# Substitutions in a nanobody against a NUDIX hydrolase

The target is a NUDIX hydrolase from the Terrabacteria group.

Target sequence: MFEGRVVSLRVDEVILTPGGRRARREVVEHPGAVGVVPVTAEGEVVLVRQYRYSVGEPLLEIPAGTIEPGEDPDDTVSRELAEETGYVAGETRRLASLYSSPGFCNEVIHIYLALVDPRPAELPAPDADEHLEVVMMPLDDAVALARSGGFKDAKSTVGILLAAPLLG

Starting nanobody, numbered sequentially along the chain: QVQLVESGGGLVQPGGSLRLSCAASRSIAGSLNAGWYRQAPGKERESVASHSILGRKDYADSVKGRFTISRDNAKNTVYLQMNSLKPEDTAVYYCTTREARGGKESWGQGTQVTVSS

Modelled complex:
């Protein structure tokens, strides 16, 4: 059993049916997350490039973050978008709520589309322990990248592909 | 390019109603925002109403409760229903759209609304 800052590992002994065999099940517990497909008034998607330690490389992704204790996912969207990109979420719509890896993890990722307001002239500095690059691309380019397997994470691929039909 | 043509303006008495139409030359279903601005003589152009692609409607405080924006995507038309008109609503009204794909902003030529007894 392990308890970390973000995840916990639980090991259960279960009784299988039929037959009654005992088995061990390893479960990674996660409080849940949001992912945001932010679209500007100019028709660009706001992405972030960040190093992902668990896979050992920088990835281009939609903004995302863990839901804080007691926080509504709608509030997480606004907070994470501002923290990672400096953009303010305007109108939002939930696109999907998906298990990220249900074979061993109970994380649910809530994926949103956000129509963002114009970026403020003075933006908050990013958190010191988040090294993000903001990357803008036209919506059609993001869709083409998602369709070609150019995003390496599921939430970015799913989010962009679900958002595109809603945007014409 | 989307071309926009406004119509429905004219002279109306205070308390009256007008319905403005903005006909688009092609589909507006993919427009991130469709809206109305107005400009009175000697004043700056101001936003009146907007309608997002997701359905949110926003209004200037001066018209809230009196004006209603709507879209008819089948007719490629944006409407502004103006009720309880006041002399201070007198202005040239402009329609605008911005495409999600391509990011282009388009403006109409404007239609005159005059509220006078």
């Amino acid at each position: 059993m392990f308890e970390g800052r973000v995840v916990s590992l639980r090991v259960d002994e279960v009784i299988l049916t039929p037959g009654g065999r005992r088995a061990r099940r390893e479960v990674v517990e996660h409080p849940g997350a949001v992912g945001v497909v932010p679209v500007t008034a100019e028709g660009e998607v706001v992405l972030v490039r960040q190093y992902r330690y668990s896979v050992g490389e920088p990835l281009l992704e939609i903004p995302a973050g863990t839901i804080e204790p007691g926080e509504d996912p709608d509030d997480t969207v606004s907070r994470e978008l501002a923290e990672e990109t400096g953009y303010v979420a305007g109108e939002t719509r939930r696109l999907a709520s998906l298990y990220s890896s249900p074979g061993f993890c109970n994380e649910v990722i809530h994926i949103y589309l956000a129509l963002v307001d114009p970026r403020p002239a003075e933006l908050p500095a990013p958190d010191a322990d988040e090294h993000l690059e903001v990357v803008m691309m036209p919506l059609d380019d993001a869709v083409a990248l998602a369709r070609s397997g150019g995003f390496k994470d599921a939430k970015s691929t799913v989010g962009i592909l679900l958002a595109a039909p809603l945007l014409g | 390019q989307v071309q926009l043509v406004e119509s429905g303006g004219g002279l109306v008495q205070p308390g009256g109603s007008l319905r403005l139409s903005c006909a688009a030359s092609r589909s507006i279903a993919g427009s991130l925002n469709a809206g109305w601005y107005r400009q009175a003589p000697g004043k700056e152009r101001e936003s009146v109403a907007s309608h997002s692609i997701l359905g949110r409607k926003d209004y200037a405080d001066s018209v809230k409760g009196r004006f209603t924006i709507s879209r008819d995507n089948a007719k490629n038309t944006v409407y502004l229903q103006m009720n309880s008109l006041k002399p201070e609503d007198t202005a040239v009204y402009y329609c605008t759209t911005r495409e999600a794909r391509g990011g282009k902003e388009s403006w109409g030529q404007g239609t005159q609304v005059t509220v006078s007894s």

Every structure and outcome here is a computational prediction, and none comes from an experiment.

## 1. R98P

With R98P in CDR3, the modelled interface deteriorates sharply. The binder's Arg98 rests against target Ala41 and hydrogen-bonds to its backbone, whereas the mutant cannot be placed reliably on the target. Proline cannot donate that bond and also restricts the loop's backbone, so either effect could be responsible.

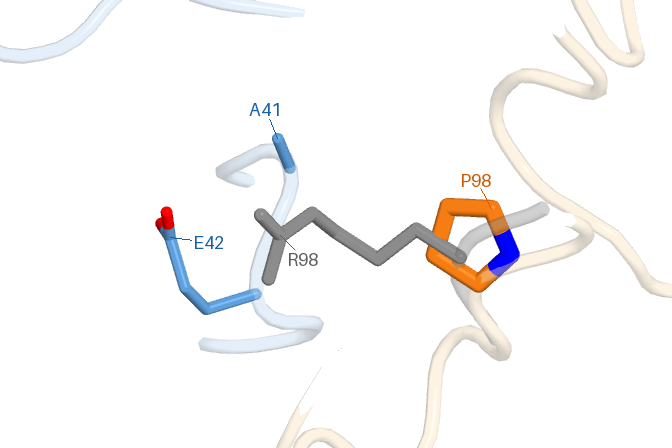
R98P beside target Ala41 and Glu42, with the old side chain gray, the new one orange and target residues blue. Only one of the repeated predictions is pictured each time, with dashes for its possible hydrogen bonds; the discussion ignores those that don't recur across predictions.

## 2. L32A and L54Y

Pairing L32A in CDR1 with L54Y in CDR2 causes a large deterioration of the modelled interface. Binder Leu32 touches target Ala41, while binder Leu54 nestles among the target's strand residues Glu91, Arg93, Leu113 and Leu115. No dependable arrangement emerges for the mutant. Alanine may be too small, tyrosine too bulky, or both.

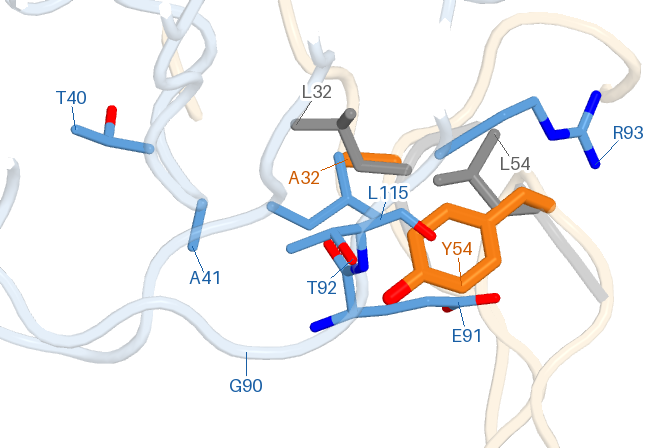
L32A and L54Y laid onto the parent's pose, near target Ala41, Glu91, Arg93 and Leu115.

## 3. L32Y

The CDR1 substitution L32Y improves the modelled interface. Where leucine meets only target Ala41, tyrosine lies against Val39, Thr40, Ala41 and Leu115 and hydrogen-bonds to the Val39 backbone. Its larger ring and polar tip probably suit a surface that mixes nonpolar groups with exposed backbone. This mutant becomes the parent sequence.

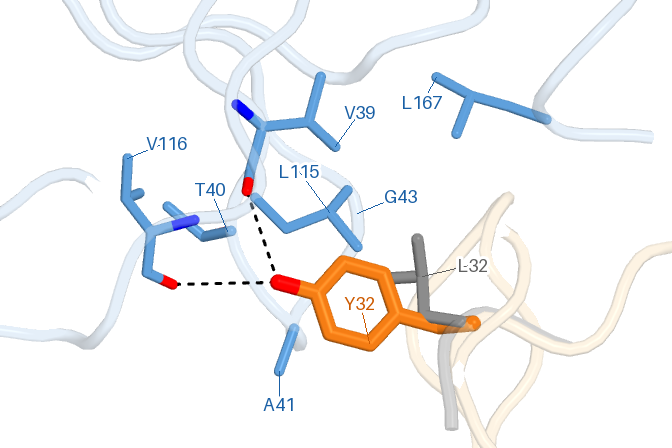
L32Y among target Val39, Thr40, Ala41 and Leu115.

## 4. I53V and E99M

The modelled interface deteriorates severely with I53V in CDR2 and E99M in CDR3. Binder Ile53 presses on target Leu167, while binder Glu99 only grazes target Ala41. The mutant's position is too uncertain to assign new contacts, and this pair alone cannot show which substitution does the damage.

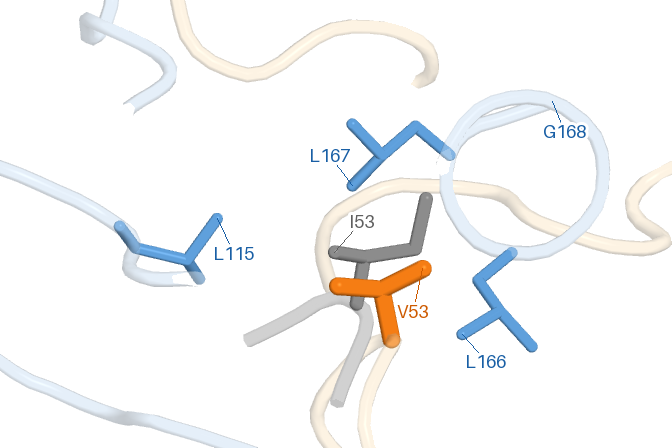
I53V near target Leu115, Leu166, Leu167 and Gly168.

## 5. G30K

When G30K enters CDR1, the modelled interface deteriorates. Binder Gly30 skims the target's last two residues, Leu167 and Gly168, and lysine makes firmer contact with Gly168. That added contact does not explain the decline, and the parent sequence stays unchanged.

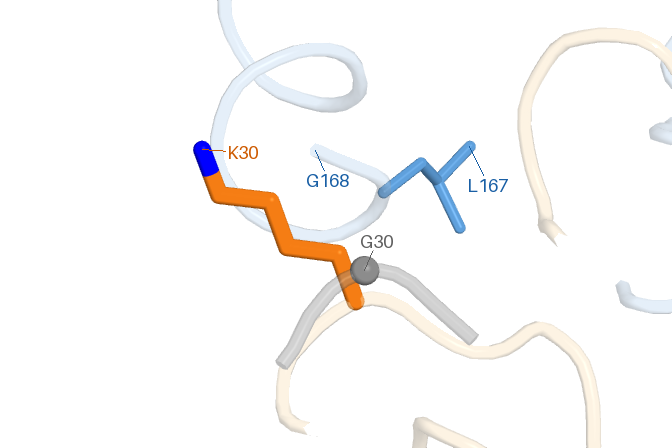
G30K beside target Leu167 and Gly168.

## 6. G102R and G103S

Together, G102R and G103S in CDR3 make the modelled interface deteriorate greatly. Both glycines lie at the fringe of the target loop around Glu42 and Gly43, and the mutant has no convincing placement. With so little direct contact to lose, crowding or a changed CDR3 shape is a plausible cause.

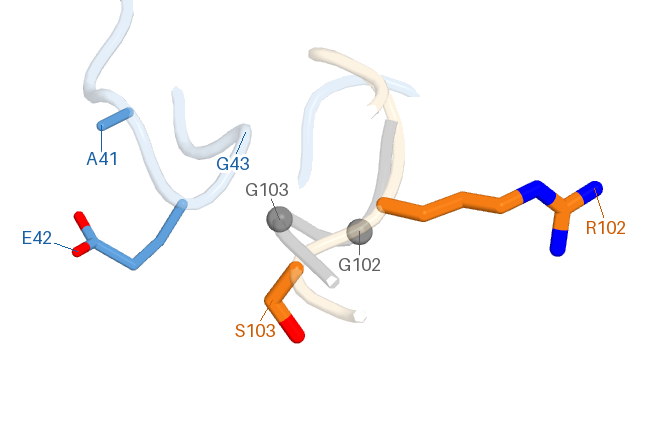
G102R and G103S near target Ala41, Glu42 and Gly43.

## 7. I53V

On its own, I53V brings a steep deterioration in the modelled interface. The binder's isoleucine contacts target Leu167, but with valine, one carbon smaller, the docking becomes uncertain. This parent sequence seems sensitive to a small loss of hydrophobic bulk here, which could account for mutant 4 without any contribution from E99M.

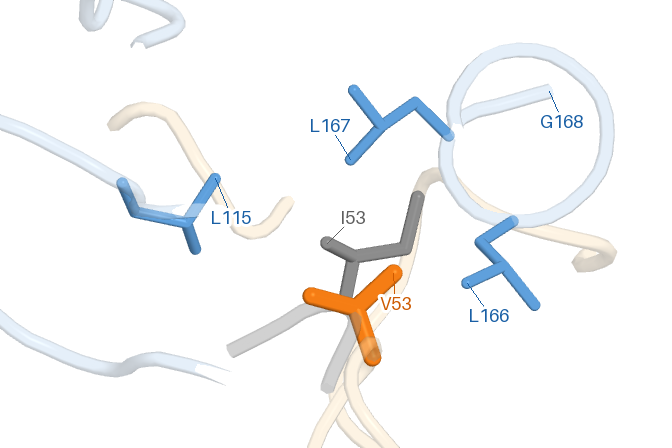
I53V with target Leu115, Leu166, Leu167 and Gly168.

## 8. S31A and G102T

With S31A in CDR1 and G102T in CDR3, the modelled interface improves. Binder position 31 has no persistent target contact before or after, and threonine brushes target Glu42 and Gly43 as lightly as glycine does. The contacts leave the gain unexplained, and neither substitution can claim it alone. Both join the parent sequence.

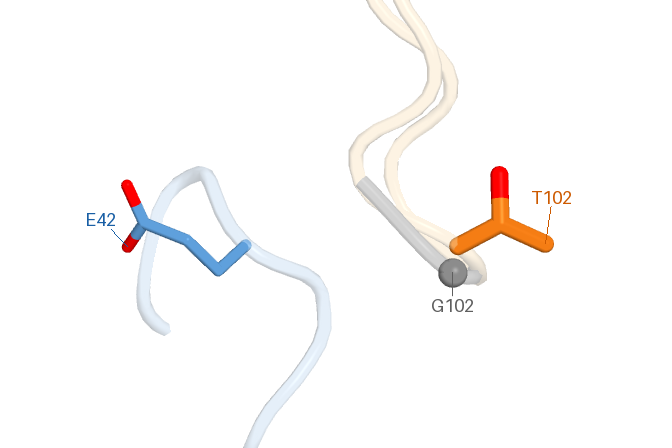
G102T beside target Glu42.

## 9. R98G and R101H

The CDR3 pair R98G and R101H makes the modelled interface deteriorate drastically. Binder Arg98 leans on target Ala41. Binder Arg101 contacts target Leu139, forms a salt bridge with Asp140 and hydrogen-bonds to the backbones of Ala164 and Gly168. The mutant lacks a trustworthy pose. Glycine offers no side chain, and histidine is shorter than arginine and mostly uncharged, so both sites may suffer.

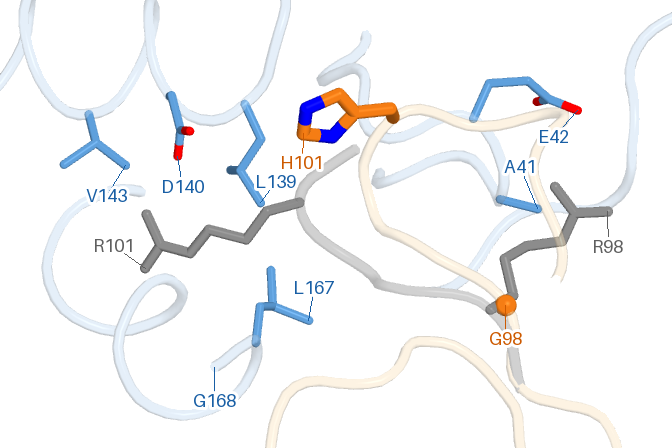
R98G and R101H laid onto the parent's pose, near target Ala41, Leu139, Asp140 and Gly168.

## 10. L54A and A100G

A large deterioration of the modelled interface follows L54A in CDR2 and A100G in CDR3. Binder Leu54 covers target Glu91, Arg93, Leu113 and Leu115, and binder Ala100 touches target Leu167. The mutant cannot be positioned with confidence. Both substitutions remove nonpolar surface, and glycine may also loosen the loop.

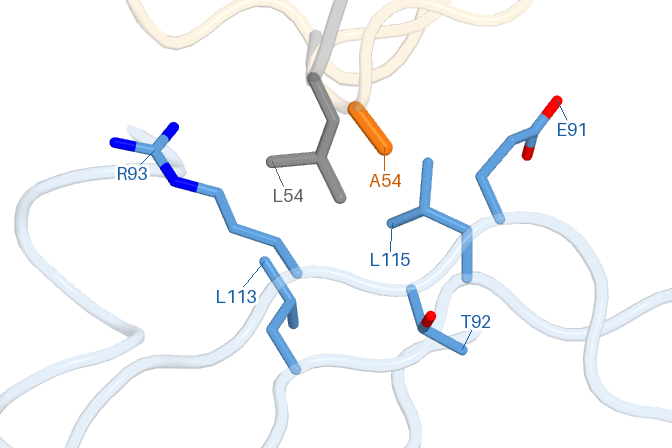
L54A among target Glu91, Thr92, Arg93, Leu113 and Leu115.

## 11. R56S and R101I

Under R56S in CDR2 and R101I in CDR3, the modelled interface deteriorates heavily. Binder Arg56 lies against target Glu91, with a backbone hydrogen bond between them, and binder Arg101 pairs with target Asp140. No reliable complex is predicted for the mutant. Removing two positive charges beside acidic residues is a plausible cause, though their shares cannot be separated.

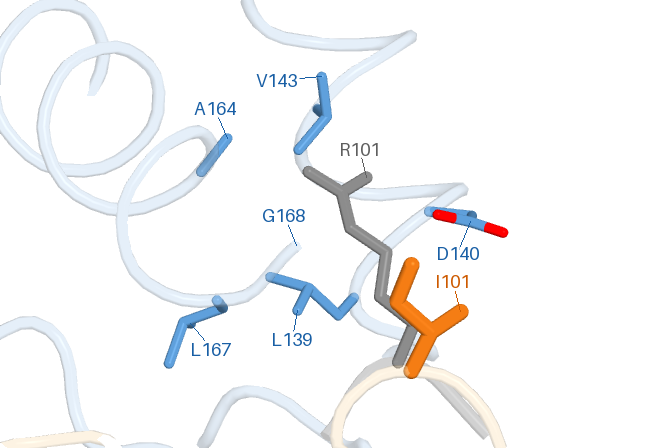
R101I near target Leu139, Asp140, Ala164 and Gly168.

## 12. N33Y

N33Y in CDR1 leaves the modelled interface essentially unchanged. Neither asparagine nor tyrosine keeps a lasting contact with the target, although the binder's neighbouring Tyr32 does. An aromatic ring presumably adds little when it has nothing to meet. The parent sequence keeps Asn33.

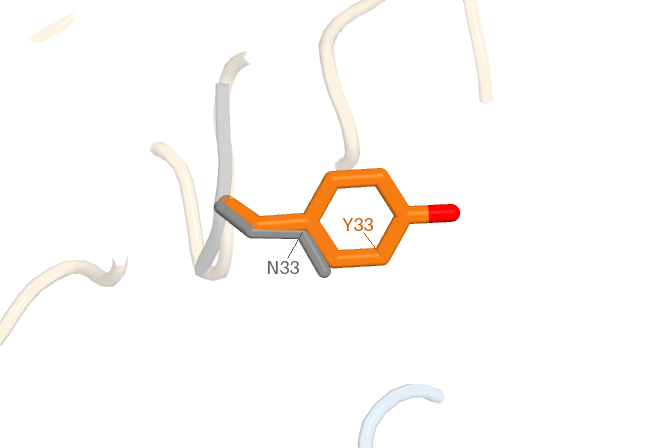
N33Y, with no target residue close enough to be drawn.

## 13. R98S and A100V

Combining R98S and A100V in CDR3 makes the modelled interface deteriorate sharply. Serine gives up arginine's contact with target Ala41. Valine keeps alanine's contact with target Leu167 and adds a backbone-to-backbone hydrogen bond with target Gly43. That bond may reflect a shifted loop, and it shows that a new contact need not mean a better interface.

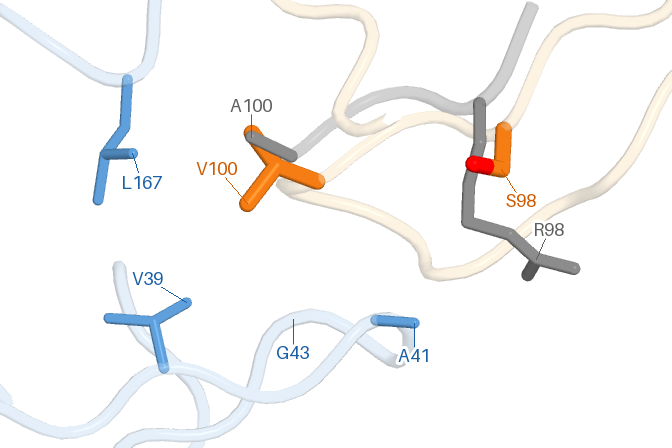
R98S and A100V near target Val39, Ala41, Gly43 and Leu167.

## 14. G30K and I53V

With G30K and I53V together, the modelled interface improves. In place of glycine's glancing contact, binder Lys30 lies along target Pro165, Leu166 and Leu167, hydrogen-bonds to the Pro165 backbone and makes a main-chain hydrogen bond with Gly168. Binder Val53 preserves isoleucine's contacts with target Leu115 and Leu167.

Nearby, binder Ala100 gains a backbone bond with target Gly168. Binder Arg101 now rests on that glycine and moves its hydrogen bond from there to the target's Leu167 backbone, while binder Tyr32 loses its bond to target Val39.

Each substitution is harmful alone in mutants 5 and 7, but those lack S31A and G102T. The reversal could therefore come from the pairing, the new background or both. The parent sequence takes on both substitutions.

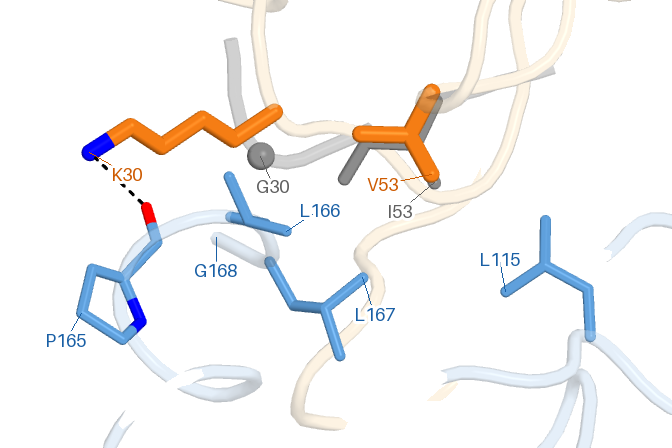
G30K and I53V with target Leu115 and Pro165 through Gly168.

## 15. L54I and G55Q

The modelled interface deteriorates with L54I and G55Q in CDR2. Isoleucine still touches target Glu91, Thr92, Arg93 and Leu115, but loses leucine's contact with Leu113 and its backbone bond to Arg93. Glutamine loses glycine's faint contact with target Glu91. That glutamate also loses its backbone bond with binder Arg56 and now sits near the like-charged binder Asp58. Either substitution could be displacing CDR2 from the target strand.

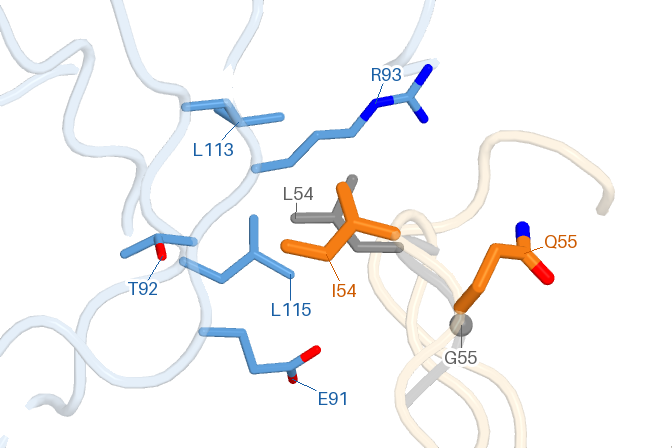
L54I and G55Q beside target Glu91, Thr92, Arg93, Leu113 and Leu115.

## 16. G55N and A100I

G55N in CDR2 and A100I in CDR3 produce a severe deterioration of the modelled interface. Asparagine loses glycine's light touch on target Glu91. Isoleucine exchanges alanine's contact with target Leu167 and bond to Gly168 for a backbone bond with Gly43. Binder Lys30 also loses its packing against target Pro165 and Leu166 and its bond to Gly168. The resemblance to mutant 13 suggests that branched residues at position 100 redirect CDR3, although neither is tested alone.

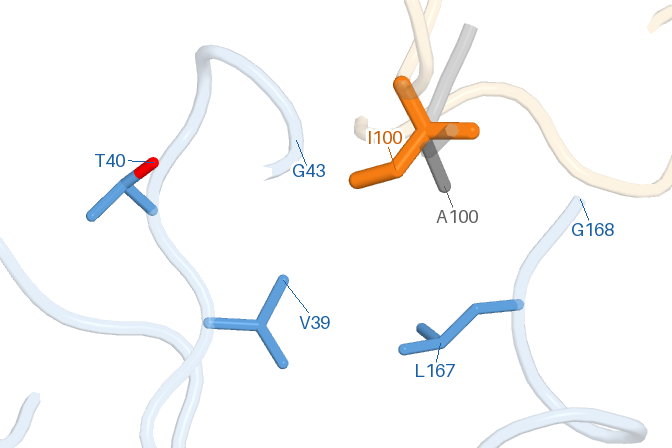
A100I near target Val39, Thr40, Gly43, Leu167 and Gly168.

## What this target wants from a binder

The best design is mutant 14, which carries G30K, S31A, L32Y, I53V and G102T. Its interface is confidently predicted and greatly improved over the start.

Final sequence: QVQLVESGGGLVQPGGSLRLSCAASRSIAKAYNAGWYRQAPGKERESVASHSVLGRKDYADSVKGRFTISRDNAKNTVYLQMNSLKPEDTAVYYCTTREARTGKESWGQGTQVTVSS

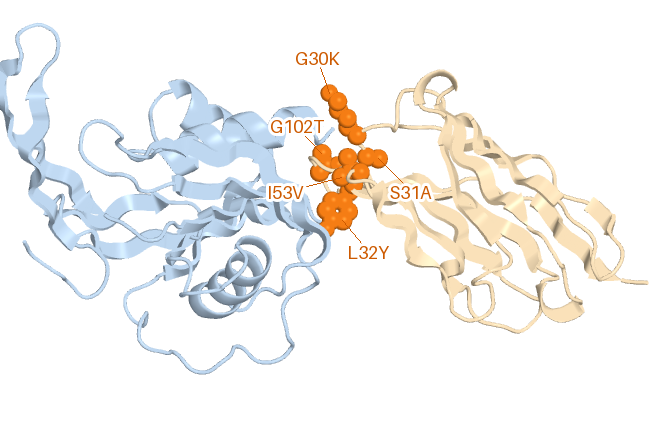
The whole final complex, with the target pale blue, the binder pale orange and side chains that differ from the start as orange spheres.

The predictions favor nonpolar side chains fitted closely around target Leu113, Leu115 and Leu167, supplied by the binder's Tyr32, Val53, Leu54 and Ala100. Tyrosine at 32, which also covers target Thr40 and Ala41, is the only gain traced to a single substitution. Valine at 53 and lysine at 30, which follows the target's C-terminal end, are favored only together, in a background carrying Ala31 and Thr102.

Around this patch, the predictions favor polar partners for the target's acids and exposed backbone. Binder Ser52 and Arg56 engage target Glu91, binder Arg98 rests on target Ala41, and the binder's long, positive Arg101 links target Asp140 to the backbone near the C terminus.

They disfavor proline at binder position 98. On the less direct evidence of paired substitutions, they also favor keeping all three interface arginines, leucine at 54, a small alanine at 100, and glycines at 55 and 103.